The target is a bacterial response regulator.

Target sequence: MAEAKPRVLVVDDDPDLLDLVQRSLSAYGFDVQTHTSALGVSNIVRASEPDFVLIDVNFPALKGDKVVGLARQYAPPGTRFILYSASDEAKLRSLAIASGADGYISKSVQGAELAQKLNAMRLKPRPASPNRNPSPVES

Starting minibinder sequence: PSEEEIVRRAAALFKRLAKTNGVIKALYDMLFYEDENGELYPKAADDSPRTFSDLTEREKRSHMRVFRQFLREYQ

Predicted starting complex, target first:
């Protein structure tokens, strides 16, 4: 069997963004699943055990940062939750701390740069407990 | 069905399933406010109760996507 691709769940209500991210990350060796709402994220992470969850915080109905707190309880310990948003860095950092997300990435980061940041994070050991001072994902 | 009917059906199903499903209960609490008369209102982005017609267009689309998906998957 071929070496397993790292798996990413991308959650965003913008279908054009989802299509772009899915195609670009797939081209860089990721197995990408997309979802247009935060509904069902807990079930998906439990069933598919992704390596990463990229979730938008700017959902009006189901806020992504609040869904992270719920969904993390059902994910395996290796799953990393990353807020992926157009919000400014101070806002994202605050939301990541409050939600217990493992980090955050600006939506200005796409394509090869996004893949590089995810690969760099995959190679780092995951903290045993939620990140108290999450940082931007470095490449 | 009308958007108001979809909201009403989704709210009723969420409330019913929330009685026995903790994940659905958490999602229900994120999505709805119940007034003193038992009427359910979708929460706005600032968590205030509003009627569906008072939501912004982006808020309406976001709620309708969740509600239609929920009805498809759980009804």
């Amino acid at each position: 069997m071929a070496e397993a691709k790292p798996r990413v769940l991308v959650v965003d209500d913008d279908p054009d963004l989802l299509d772009l991210v899915q195609r670009s990350l797939s081209a860089y060796g990721f197995d990408v699943q997309t979802h247009t709402s935060a509904l069902g994220v807990s079930n998906i992470v439990r069933a598919s055990e992704p390596d990463f969850v990229l979730i938008d915080v700017n959902f009006p109905a189901l806020k992504g940062d609040k869904v992270v707190g719920l969904a993390r309880q059902y994910a395996p310990p290796g799953t990393r939750f990353i807020l992926y948003s157009a919000s400014d860095e101070a806002k994202l950092r605050s939301l990541a701390i409050a939600s217990g997300a493992d980090g955050y990435i600006s939506k200005s980061v796409q394509g090869a740069e996004l893949a590089q940041k995810l690969n760099a994070m995959r190679l780092k050991p995951r903290p045993a407990s939620p990140n108290r001072n999450p940082s931007p994902v470095e490449s | 069905p009308s958007e108001e009917e979809i909201v009403r059906r989704a709210a009723a199903l969420f409330k019913r399933l929330a009685k026995t499903n903790g994940v659905i209960k958490a999602l229900y609490d994120m999505l709805f406010y119940e007034d003193e008369n038992g009427e359910l209102y979708p929460k706005a982005a600032d968590d205030s109760p509003r009627t569906f017609s008072d939501l912004t267009e982006r808020e309406k689309r976001s709620h309708m996507r969740v509600f239609r998906q929920f009805l498809r998957e759980y009804q």

All structures and binding outcomes described here were computed rather than measured.

## Mutant 1: R65I/V66L

With R65I/V66L, the binder was predicted to grip the target worse. In the binder's third helix, R65 had rested against target T36, and V66 against target L39 and L62. The mutant could not be placed reliably on the target, so neither mutation could be singled out. The starting sequence remained the working design.

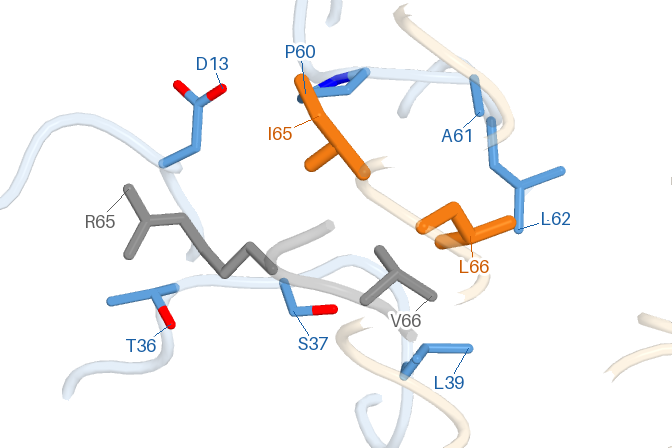
R65I/V66L near target T36, L39 and L62, with old side chains in gray, new ones in orange and target residues in blue. Dashes in these pictures mark polar contacts in a single prediction; some don't hold up in repeat predictions, and the text doesn't count them.

## Mutant 2: M30Y/H63Y

The model suggested that M30Y/H63Y left affinity far lower than before. Binder M30, in the second helix, had contacted target L62, K66, V67 and L70, while binder H63, in the third, had met target A61. One or both tyrosines may have been too bulky, but no dependable structure emerged to show this. The pair was discarded.

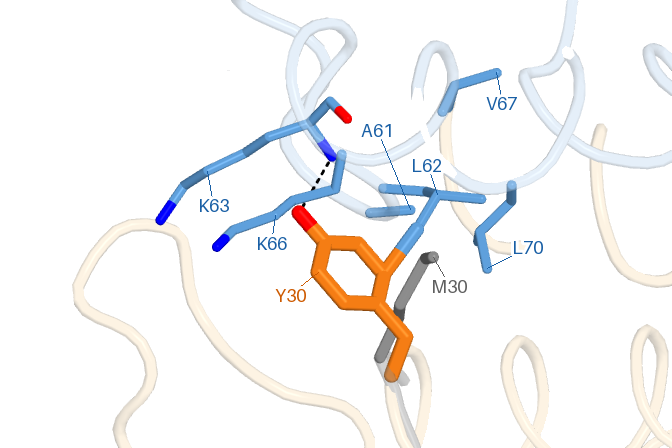
M30Y near target L62, K66, V67 and L70.

## Mutant 3: H63F

The H63F mutant was expected to bind more tightly than the working design. Phenylalanine lay against target A61 just as histidine had, and its nonpolar ring probably suited the alanine methyl group better. H63F was kept.

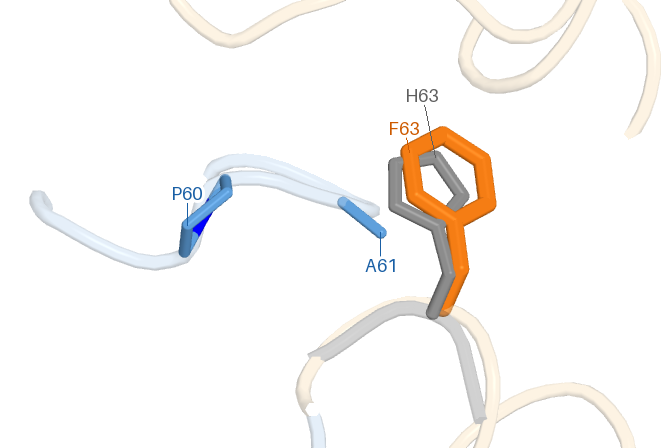
H63F beside target P60 and A61.

## Mutant 4: K43F/F63I

With K43F/F63I, the modelled grip weakened. The binder's loop residue K43 had only grazed target P60, and F43 found no lasting partner. Binder I63 still met target A61, but binder L31 lost that contact, and binder Q69 let go of target L39. New polar contacts elsewhere apparently did not compensate, and neither mutation was retained.

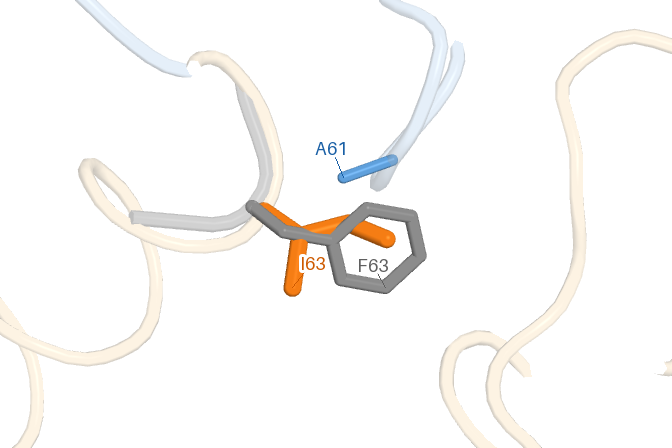
F63I beside target A61.

## Mutant 5: F63V

According to the model, F63V lowered affinity. Valine scarcely reached target A61, suggesting that a short, branched side chain could not fill the space occupied by the ring. The working design kept F63.

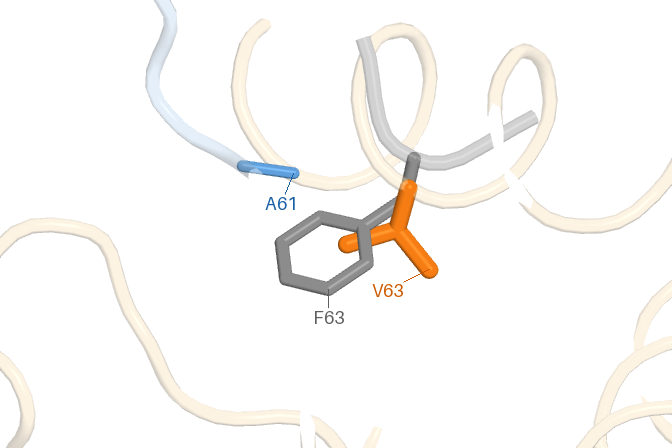
F63V beside target A61.

## Mutant 6: S62Y

The S62Y mutant was predicted to bind less tightly than the working design. Binder S62, in the third helix, had touched target P60 and hydrogen-bonded to the backbone of target A61. Tyrosine preserved these interactions and added others with target D13, S37, A38 and F59. However, binder L31, D47 and Q69 each lost an interaction, so the large ring may have gained its contacts by disturbing the surrounding fit. Serine stayed.

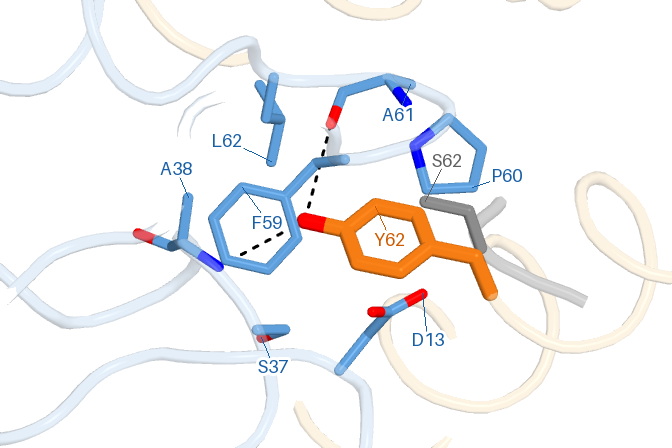
S62Y among target D13, S37, A38, F59, P60 and A61.

## Mutant 7: V23M

With V23M, the binder was expected to grip the target better. In the binder's second helix, V23 had touched only target Y74. The longer, flexible methionine also reached target S42 and N43, which plausibly outweighed the loss of a salt bridge between binder R58 and target D13. V23M joined the working design.

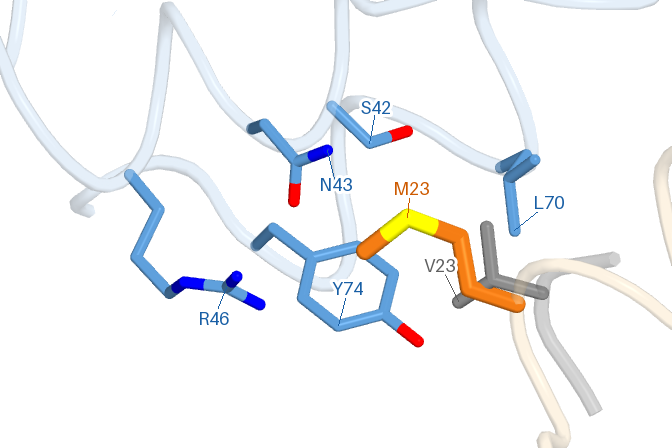
V23M near target S42, N43, R46 and Y74.

## Mutant 8: R50K

The model suggested that R50K left affinity about where it was. This binder loop position kept its positive charge and made no persistent target contact with either side chain. The working design was unchanged.

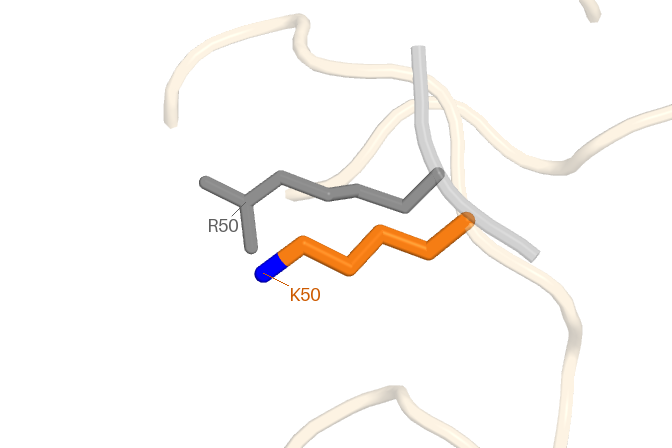
R50K, with no target residue near enough to be shown.

## Mutant 9: F70L

The F70L mutant was expected to bind far less tightly than the working design. At this site in the binder's third helix, both side chains contacted target L39, so the contacts alone did not explain the drop. The broader ring may have covered that leucine better or supported the binder's own fold. F70 was retained.

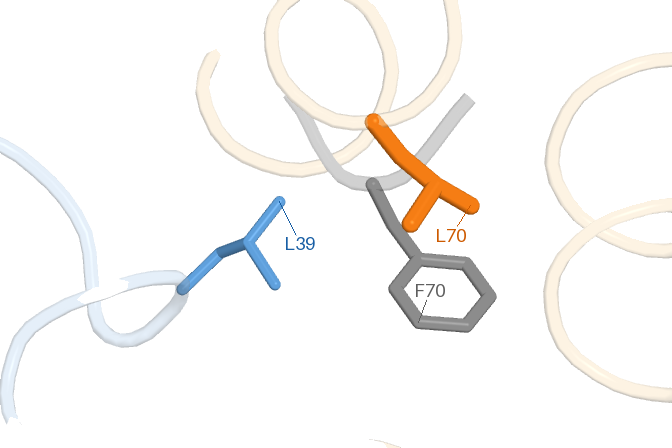
F70L beside target L39.

## Mutant 10: L27E/R50K

With L27E/R50K, the predicted grip improved. Binder L27, in the second helix, had lain against target L62 and L70. Glutamate kept the first contact, gave up the second and formed a hydrogen bond to the backbone of target G40, where an amide can donate to a carboxylate. Binder F14 also gained contact with target L39.

Binder K50 still had no steady partner, and R50K alone had made little difference, so L27E was the likelier cause. Both mutations were carried forward.

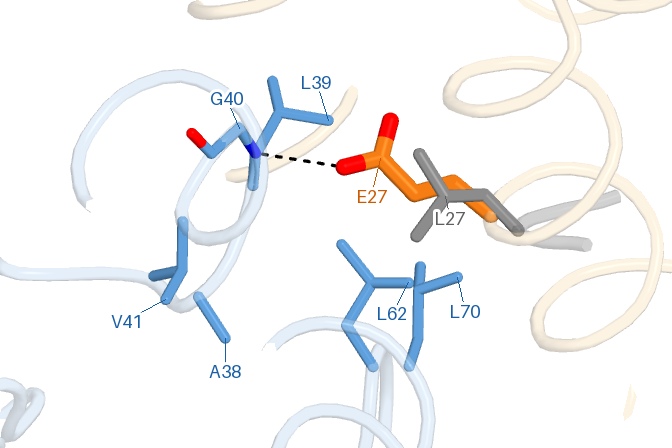
L27E near target L39, G40, L62 and L70.

## Mutant 11: E73L

The model indicated that E73L raised affinity. Binder E73, in the third helix, had made no lasting target contact, and leucine only brushed target L39. Binder Q69 gained a hydrogen bond to target T36, while binder F14, V66 and Q69 lost their packing against target L39. These mixed changes gave no clear explanation, although removing a charge near a nonpolar residue may have helped. E73L was adopted.

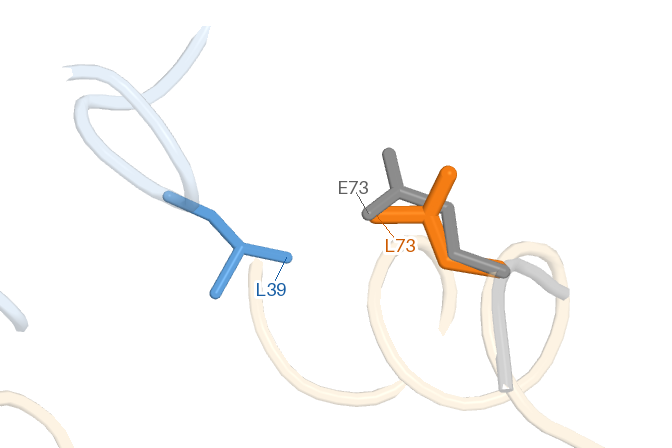
E73L near target L39.

## Mutant 12: M30E/F70M

The M30E/F70M mutant was predicted to bind less tightly than the working design. Binder E30 stayed against target K66 but lacked methionine's contacts with target L62, V67 and L70, a nonpolar patch probably ill suited to a carboxylate. Binder M70 still touched target L39. Either mutation could have contributed, and both were dropped.

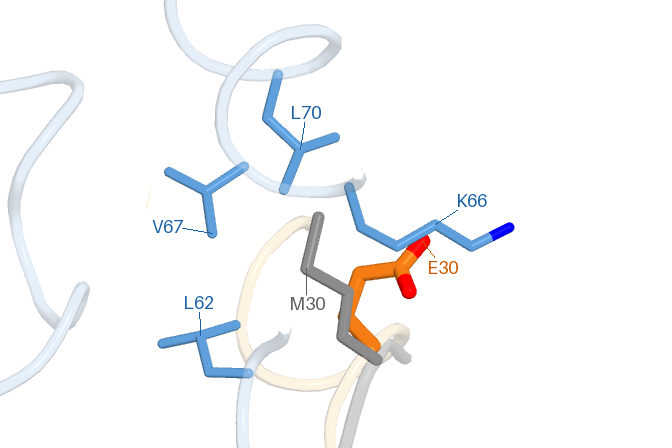
M30E near target L62, K66, V67 and L70.

## Mutant 13: Q69N

With Q69N, the binder was predicted to grip the target far worse. In the binder's third helix, both amides hydrogen-bonded to target T36 and S37, so those bonds did not account for the difference. Asparagine is one methylene shorter and may have pulled the helix out of position to reach them. Consistent with this, binder R65 lost contact with target S37, and binder V66 with target L62. Glutamine stayed.

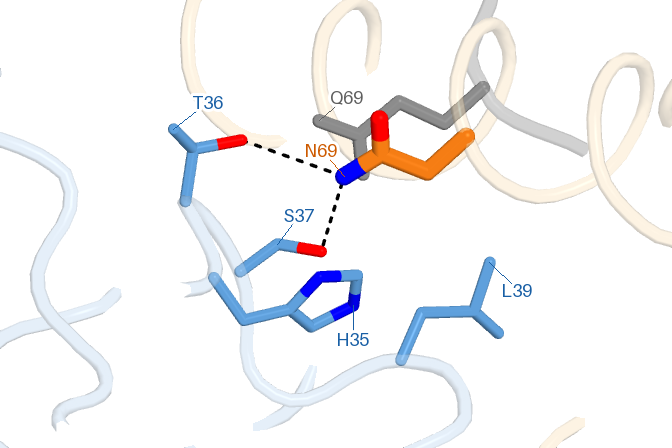
Q69N near target H35, T36, S37 and L39.

## Mutant 14: R58H

The model suggested that R58H left affinity essentially unchanged. Binder R58, in the third helix, had rested on target P60 and hydrogen-bonded to the backbone of target N58. Histidine kept only the proline contact, implying that the hydrogen bond added little. The mutation was not adopted.

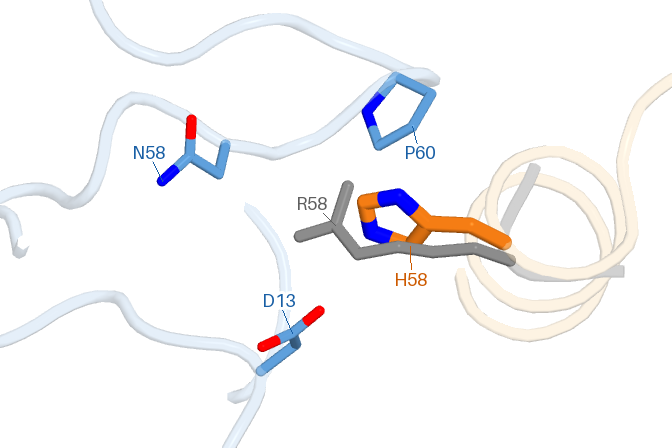
R58H near target D13, N58 and P60.

## Mutant 15: R58Y

The R58Y mutant was expected to bind about as well as the working design. Tyrosine reproduced both of arginine's contacts and added a hydrogen bond to target D13. Polar bonds here may have done little more than replace bonds to water. The working design kept R58.

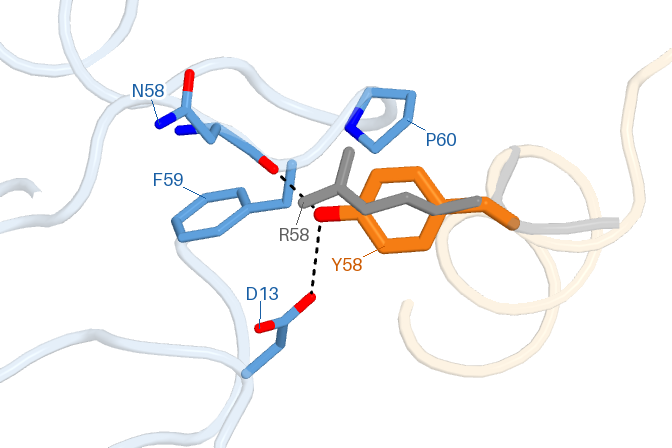
R58Y near target D13, N58, F59 and P60.

## Mutant 16: F70L

With F70L, now made in a working design carrying L27E/R50K/E73L, the modelled grip was again worse. Leucine still met target L39, and binder F14 and E27 gained contact with it too. As before, the ring seemed to supply something beyond simple contact, and F70 stayed.

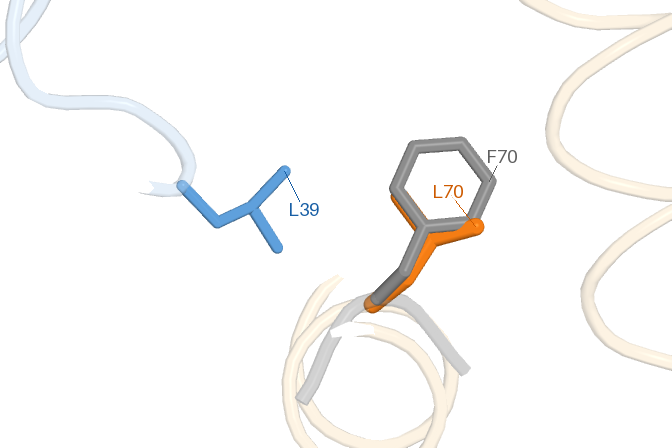
F70L next to target L39.

## Mutant 17: M30S

The model suggested that M30S left affinity lower than before. Serine only skimmed target L62 and K66 and no longer reached target V67 or L70. This single mutation supported the inference that the patch favored a long, nonpolar side chain. Methionine was retained.

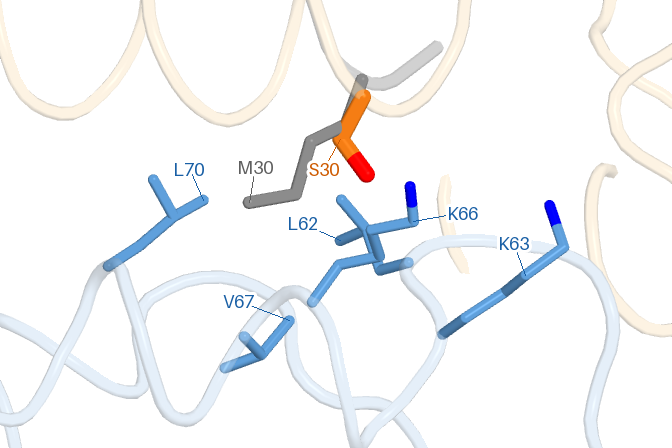
M30S near target L62, K66, V67 and L70.

## The final design

The best design carried V23M/L27E/R50K/H63F/E73L. It was predicted to bind far better than the starting sequence, and its interface was modelled with confidence.

Final sequence: PSEEEIVRRAAALFKRLAKTNGMIKAEYDMLFYEDENGELYPKAADDSPKTFSDLTEREKRSFMRVFRQFLRLYQ

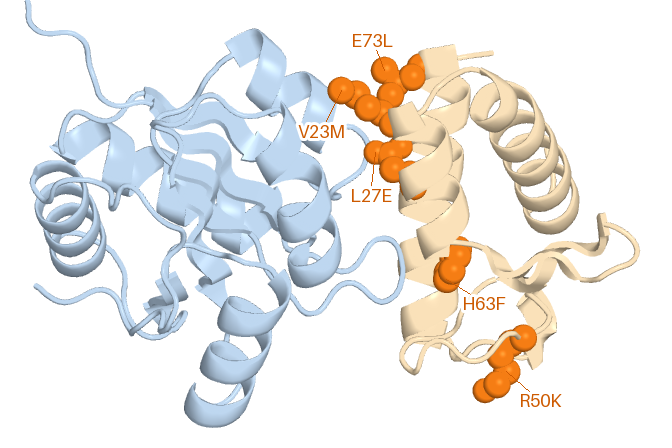
The final complex, with the target in pale blue, the binder in pale orange and the mutated side chains as orange spheres.

The predictions favored a binder whose second and third helices covered the target's T36–G40 and N58–K63 loops and the adjoining helices. On the second helix, they favored the reach of methionine, with binder M23 extending to target S42, N43, R46 and Y74, and binder M30 spanning target L62, K66, V67 and L70. Between these, binder position 27 appeared to benefit from a hydrogen-bond acceptor for the backbone of target G40.

On the third helix, the preferred binder residues were a small serine at 62 against target P60 and A61, phenylalanines at 63 and 70 against target A61 and L39 respectively, and glutamine at 69 for target T36 and S37. Leucine was favored over glutamate at binder position 73. Binder position 58 tolerated histidine and tyrosine, both of which maintained contact with target P60, and position 50 accepted either arginine or lysine.

The predictions argued against a short, polar side chain at binder position 30, a bulky ring at 62, aliphatic replacements for the rings at 63 and 70, and a shorter amide at 69. Additional contacts did not by themselves improve predicted binding, which seemed to depend more on how well each side chain's size and polarity fitted its site.